Interviewer: The target is Ferredoxin-2 from unclassified Bacillota: MILAGDPEAPVLVRREWCKGCGICIAMCPKKVLEAEPDGKALVARPEDCIKCEMCEIMCPDFAVRVVAKKAAAPAQGREAVHDGK

The starting minibinder is: SSDDNLAFRAAVGAVLIKLKKKVLKKYPGEDDVLADFMKTSKKTYLRVKKETGGDIKAARKIVRKEITAKFLN

This is the structural model for those sequences.
Amino acid sequence: MILAGDPEAPVLVRREWCKGCGICIAMCPKKVLEAEPDGKALVARPEDCIKCEMCEIMCPDFAVRVVAKKAAAPAQGREAVHDGK
Amino acid sequence: SSDDNLAFRAAVGAVLIKLKKKVLKKYPGEDDVLADFMKTSKKTYLRVKKETGGDIKAARKIVRKEITAKFLN
């Protein structure tokens, strides 16, 4: 089941704020984030996120947000979000 | 300012990144240890940032000492 909160990813990157410093990429324990050719962070493996929030906390430009900060809530069962919501 | 915040996060982040690599090397495949490291590092970072008032040299020293003592002794 995809993690609660954002139906696509537990971590979001606002590219317009990202300066490509690479801190979040290097700190992520599960390699959820990767650098695009311009240096900006890309969410490559959202399913591996452990929601430790270090990427959000350490981003100096506030470009990275962890939107599913609670563990994936079993609020509505374990089926996938039915329309990609 | 945002420039001071960037410098602090980058400098202390570099210490934590080095420590993360050492922990992964010492405890390969130990997901519980890695999760504990990330949780402890977050708590330590936030506390030390407040206690040192953003003093980079002081913060780097405290973070390195405490994380090393817990995970790499």
């Amino acid at each position: 089941m995809i993690l609660a909160g954002d139906p696509e990813a537990p971590v979001l990157v606002r590219r317009e704020w990202c300066k490509g410093c690479g801190i979040c990429i290097a700190m992520c324990p599960k390699k959820v984030l990767e650098a695009e050719p311009d240096g900006k962070a890309l969410v490559a493996r959202p399913e591996d996120c452990i929601k430790c929030e270090m990427c959000e906390i350490m981003c100096p430009d506030f470009a990275v947000r962890v939107v599913a900060k609670k563990a994936a809530a079993p609020a509505q069962g374990r089926e996938a979000v039915h329309d990609g919501k | 300012s945002s420039d001071d915040n960037l410098a602090f996060r980058a400098a202390v982040g570099a210490v934590l990144i080095k420590l993360k690599k050492k922990v992964l090397k010492k405890y390969p495949g130990e997901d519980d240890v890695l999760a504990d490291f990330m949780k402890t590092s977050k708590k330590t970072y936030l506390r030390v940032k407040k206690e040192t008032g953003g003093d980079i040299k002081a913060a780097r020293k405290i973070v390195r000492k405490e994380i090393t003592a817990k995970f790499l002794n």

All structures and binding effects here are computational predictions, not experimental measurements.

Is the variant with binder Met38 to Ala worse at binding than the starting design?

Designer: Yes, it's predicted to be worse. Met38, on helix 2, nestles against target Met27, Pro29, Cys52 and Met54. Alanine is probably too short to fill that hydrophobic patch, though the variant has no reliable pose. Met38 stays.

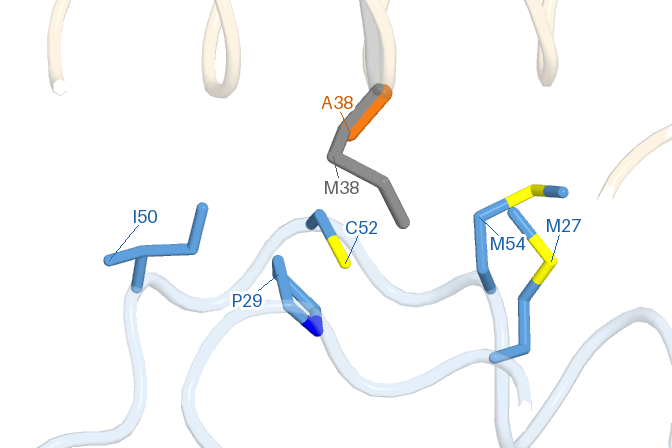
Met38 to Ala, overlaid on the earlier pose, with the old side chain gray, the new one orange, and target Met27, Pro29, Ile50, Cys52 and Met54 blue. Only one of the repeated predictions is pictured each time, with dashes for its possible hydrogen bonds; a bond that most other predictions lack is treated as absent in the text.

Interviewer: Would you expect Asp31 to Ala to destabilise the complex?

Designer: Yes, I'd expect it to, so Asp31 stays. This helix 2 residue only grazes target Lys30. Its negative charge may help near that lysine, but the contact explains little, and the variant's placement is uncertain.

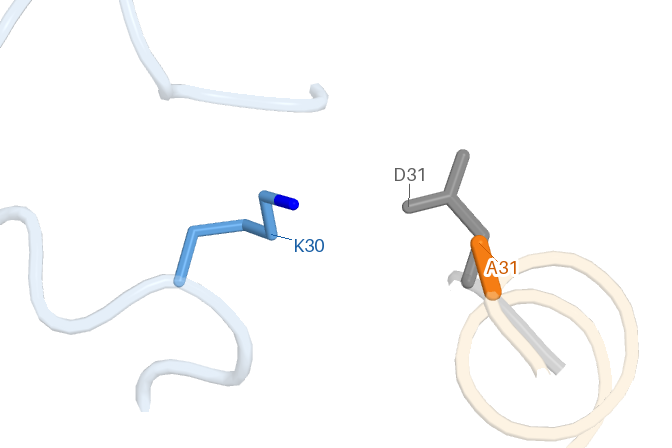
Asp31 to Ala, with target Lys30.

Interviewer: Would Arg9 to Ala with Asp31 to Pro hurt how the binder sticks?

Designer: Yes, it's predicted to hurt. Arg9, on helix 1, hydrogen-bonds to the backbone of target Ile57 and Cys59 and lies against Met58, Cys59, Pro60 and Phe62. Alanine can't make those bonds, and proline may disturb helix 2. Either could be responsible, and no dependable pose emerges. Neither is kept.

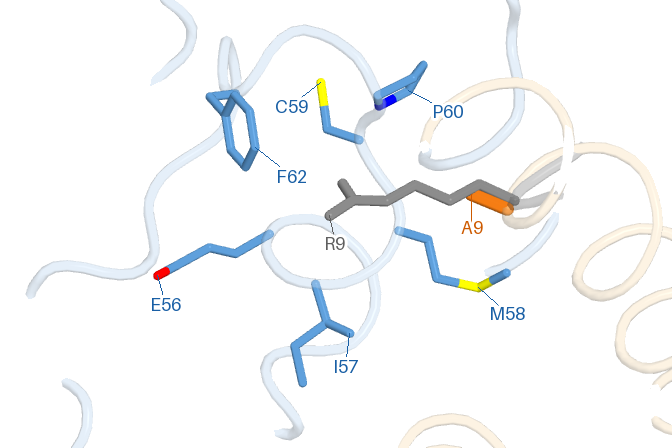
Arg9 to Ala, overlaid on the earlier pose, with target Glu56 through Pro60 and Phe62.

Interviewer: How do Leu6 to Ala and Leu16 to Phe affect recognition of the target?

Designer: Predicted recognition improves greatly, making this the running best. Both sit on helix 1. Leu16 reaches only target Met27, whereas phenylalanine also meets Met54 and Met58, and aromatic rings pair well with methionine's sulfur. Ala6 still touches target Pro60, now joined by binder Ala10, and Arg9 adds a hydrogen bond to target Glu56's backbone, although binder Leu46 leaves target Ile57. The smaller alanine may let the helix settle closer, but I can't divide the credit.

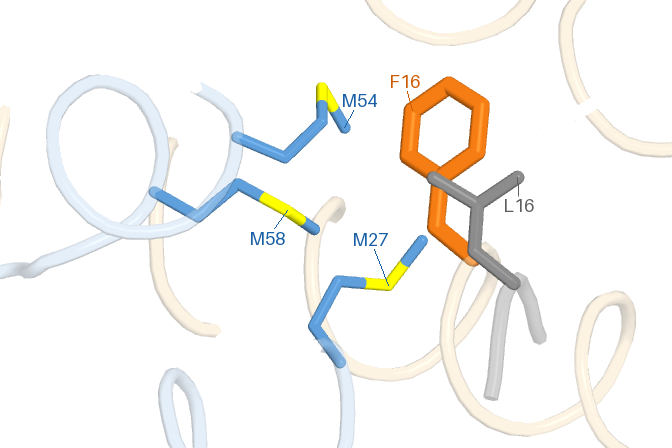
Leu16 to Phe, with target Met27, Met54 and Met58.

Interviewer: What's the likely effect of Asn5 to Leu?

Designer: A predicted gain in binding, and it's carried forward. Both side chains rest on target Phe62 from helix 1, but a hydrocarbon probably suits that ring better than a polar amide does.

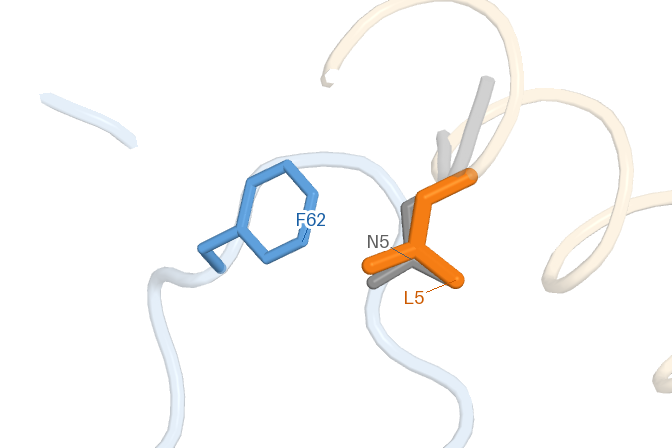
Asn5 to Leu, with target Phe62.

Interviewer: Is the variant with Val12 to Met and Leu46 to Phe worse than the running best?

Designer: No, it's predicted to bind better, and both mutations are kept. Neither old residue has a steady target contact. Now Phe46, on helix 2, leans on target Ile57, while Met12, on helix 1, brushes target Met58, which binder Tyr45 also picks up. The larger side chains plausibly cover more hydrophobic surface, though neither is tested alone.

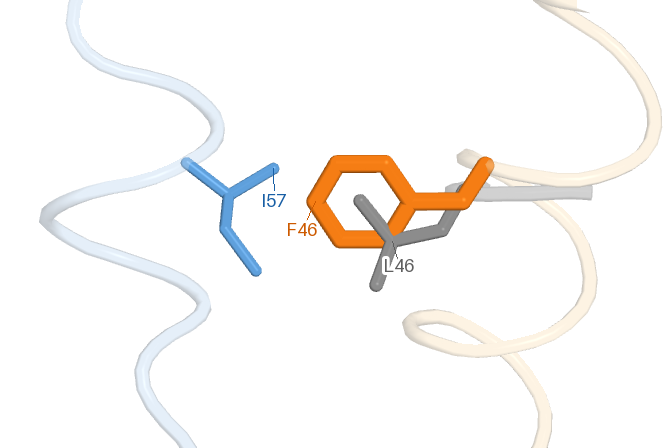
Leu46 to Phe, with target Ile57.

Interviewer: Would you expect Arg9 to Ile with Phe37 to Trp to destabilise the complex?

Designer: Yes, severely, according to the prediction, so both are dropped. Isoleucine can't reproduce arginine's hydrogen bonds, and tryptophan may crowd the spot where Phe37, on helix 2, meets target Met27. Without a trustworthy pose, those remain guesses.

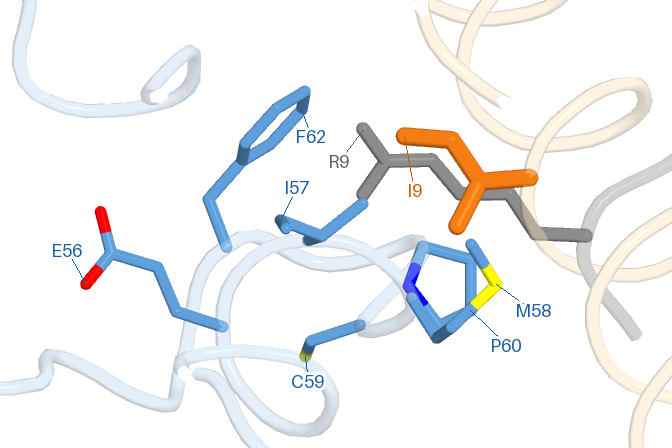
Arg9 to Ile, with target Glu56 through Pro60 and Phe62.

Interviewer: Would Lys70 to Met hurt how the binder sticks?

Designer: No real effect is predicted. At this helix 3 position, neither side chain consistently reaches the target. The running best keeps lysine.

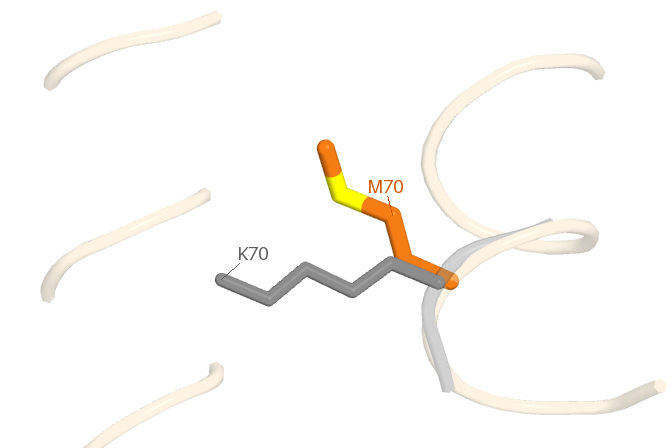
Lys70 to Met, with no target residue close enough to draw.

Interviewer: Could you help me understand what Arg9 to Glu with Phe46 to Trp does to recognition?

Designer: Modelled recognition suffers badly, so neither stays. Trp46 still sits on target Ile57, but Glu9 loses the backbone hydrogen bonds and only skims the surface arginine covers. Backbone carbonyls pair with donors, and glutamate offers a negatively charged acceptor. That's a plausible cause, though tryptophan may contribute.

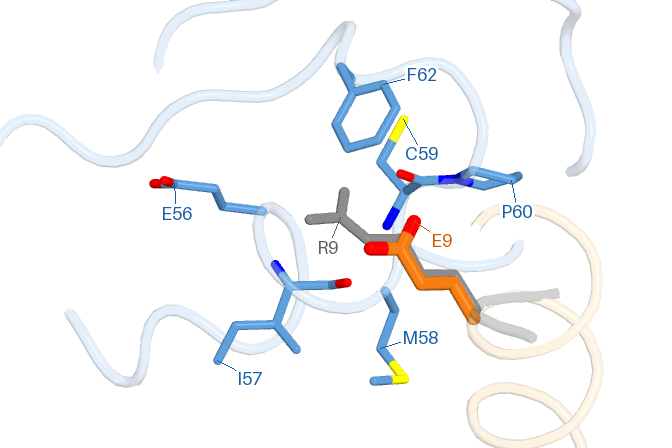
Arg9 to Glu, with target Glu56 through Pro60 and Phe62.

Interviewer: What's the likely effect of Met12 to Phe with Ile17 to Val?

Designer: A large predicted loss, and both are discarded. Ile17, on helix 1, spans target Ile23, Ala26 and Met27, and the shorter valine misses Ile23. Phe12 only grazes target Met58, as methionine does, and binder Phe37 loses target Met27. Reduced reach at position 17 may matter, but so may the rigid ring at 12.

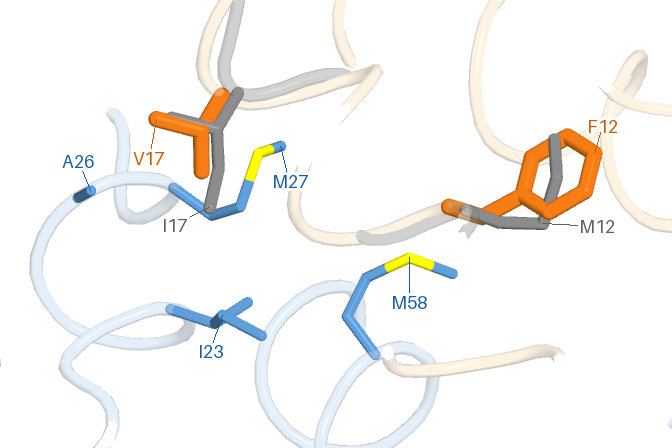
Ile17 to Val and Met12 to Phe, with the old binder overlaid on the new pose beside target Ile23, Ala26, Met27 and Met58.

Interviewer: Is the Leu34 to Phe variant worse at binding than the running best?

Designer: Yes, it's computed to be far worse. Either residue touches target Pro29 from helix 2, but with the ring, binder Phe16, Phe37 and Met38 lose target Met54, Met27 and Cys52, respectively. Binder Lys42 gains packing on target Glu53 and Met54, which suggests the extra bulk shifts the fit. Leu34 stays.

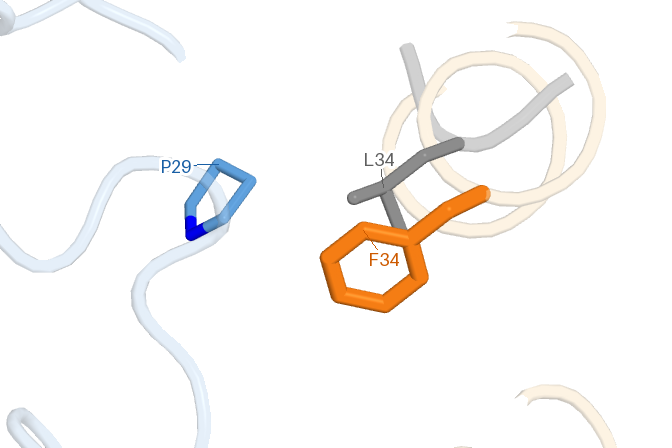
Leu34 to Phe, with target Pro29.

Interviewer: Would you expect Arg9 to Ser with Lys20 to Leu to destabilise the complex?

Designer: Yes, it's predicted to be less stable. Ser9 retains only target Pro60. Lys20, on helix 1, hydrogen-bonds to the backbone of target Ala26 and Cys28, whereas leucine simply rests against Met27 and Pro29. A new salt bridge between binder Asp31 and target Lys30 apparently can't make up for losing both anchors. Neither mutation is kept.

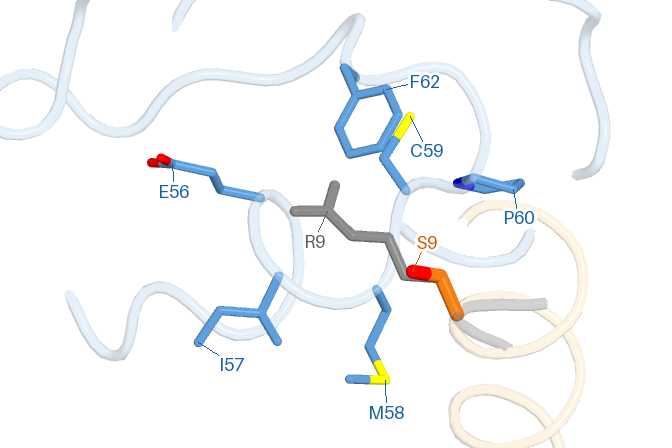
Arg9 to Ser, with target Glu56 through Pro60 and Phe62.

Interviewer: Would Leu5 to Phe with Ile17 to Leu hurt how the binder sticks?

Designer: Yes, it's predicted to hurt a lot, so the running best stands. Phe5 loses leucine's hold on target Phe62. Leu17 meets the same target residues as isoleucine, while binder Phe37 slips off target Met27. The contacts don't readily explain so large a drop.

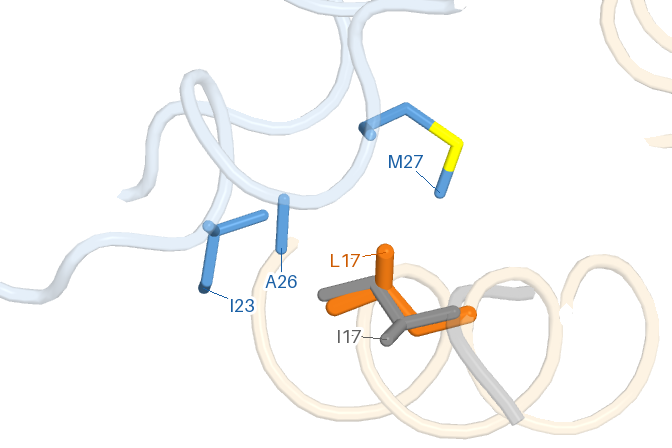
Ile17 to Leu, with target Ile23, Ala26 and Met27.

Interviewer: I wonder how Phe16 to Val with Ile17 to Met affects recognition.

Designer: It suffers greatly in the prediction, and neither is adopted. Val16 keeps target Met27 but loses Met54 and Met58, while binder Met17 and Phe37 both lose target Met27. Together, the mutations probably leave the target's methionines poorly covered.

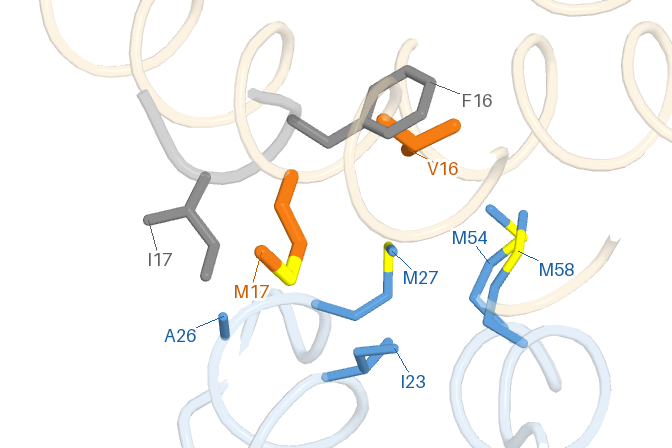
Phe16 to Val and Ile17 to Met, with target Ile23, Ala26, Met27, Met54 and Met58.

Interviewer: What's the likely effect of Ala14 to Lys?

Designer: I'd expect no real change in binding. Although it's on helix 1, position 14 makes no lasting target contact with either side chain. Alanine stays.

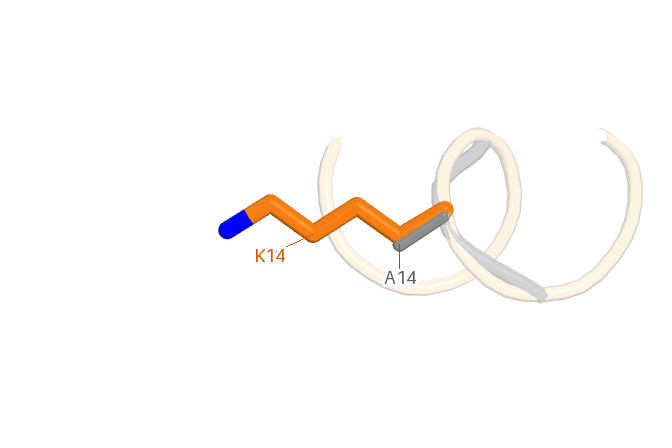
Ala14 to Lys, with no target residue close enough to draw.

Interviewer: Is Leu5 to Phe alone worse than the running best?

Designer: Yes, predicted binding is worse, so Leu5 stays. Contact with target Phe62 again disappears, perhaps because the ring can't fit where leucine does. The loss is smaller than when Ile17 to Leu accompanies it, suggesting that mutation has its own cost, possibly from its different branching.

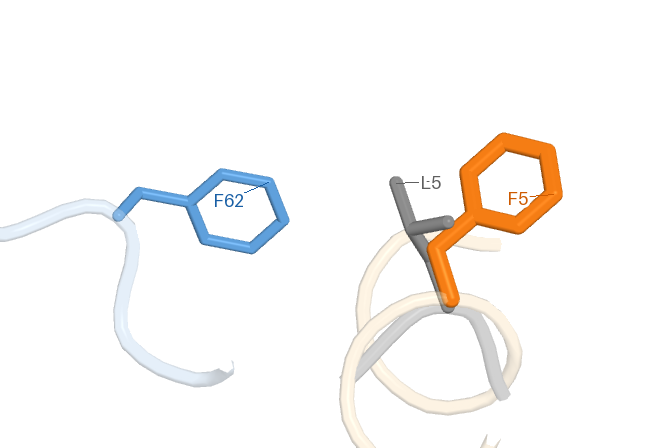
Leu5 to Phe, with target Phe62.

Interviewer: Would you expect Tyr45 to Trp with Phe46 to Tyr to destabilise the complex?

Designer: No, predicted stability is about the same, and the running best is unchanged. Both helix 2 positions still present rings to target Ile57, although Trp45 loses target Met58. Binder Phe37 loses target Met27 here too, so that change alone is unlikely to explain the earlier drops.

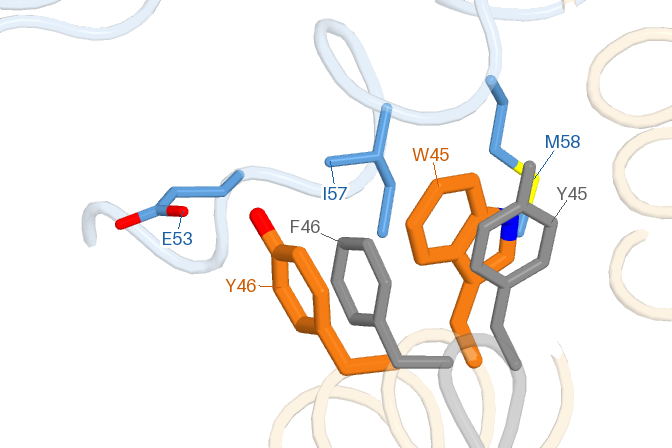
Tyr45 to Trp and Phe46 to Tyr, with target Glu53, Ile57 and Met58.

Interviewer: Which design is best overall?

Designer: The one carrying Asn5 to Leu, Leu6 to Ala, Val12 to Met, Leu16 to Phe and Leu46 to Phe. It's predicted to bind far better than the start, with a confidently modelled interface.

Its sequence is: SSDDLAAFRAAMGAVFIKLKKKVLKKYPGEDDVLADFMKTSKKTYFRVKKETGGDIKAARKIVRKEITAKFLN

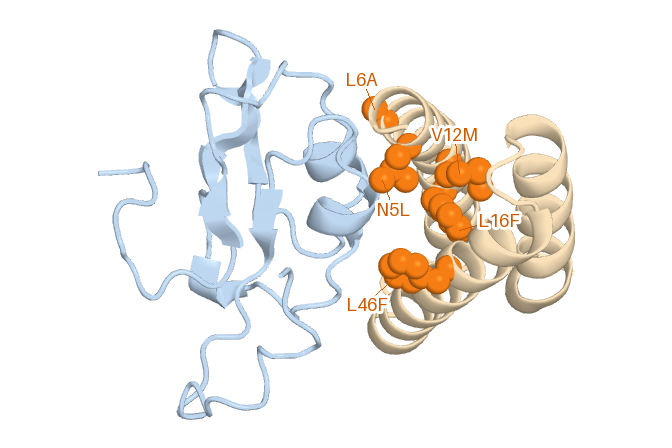
The final complex, with the target pale blue, the binder pale orange and side chains that differ from the start as orange spheres.

Interviewer: What does this target want from a binder?

Designer: The predictions favor a closely fitted hydrophobic face on two helices. Binder Phe16 and Met38 cover the target's methionine patch, Ile17 spans target Ile23, Ala26 and Met27, and Leu34 meets target Pro29. Around these, they favor Leu5 against target Phe62, possibly a small residue at 6 beside target Pro60, and aromatics at 45 and 46 over target Ile57, where the exact ring seems less critical.

They also favor long hydrogen-bond donors that reach the target's backbone: Arg9 and, on thinner evidence, Lys20. Every variant replacing Arg9 fares worse, though each carries a second mutation. Asp31 is worth keeping despite its faint contact, while the mutations at 14 and 70 make little difference. The predictions argue against shrinking positions 16 or 38, reshaping Ile17, or putting phenylalanine at 5 or 34, where leucine appears to fit better.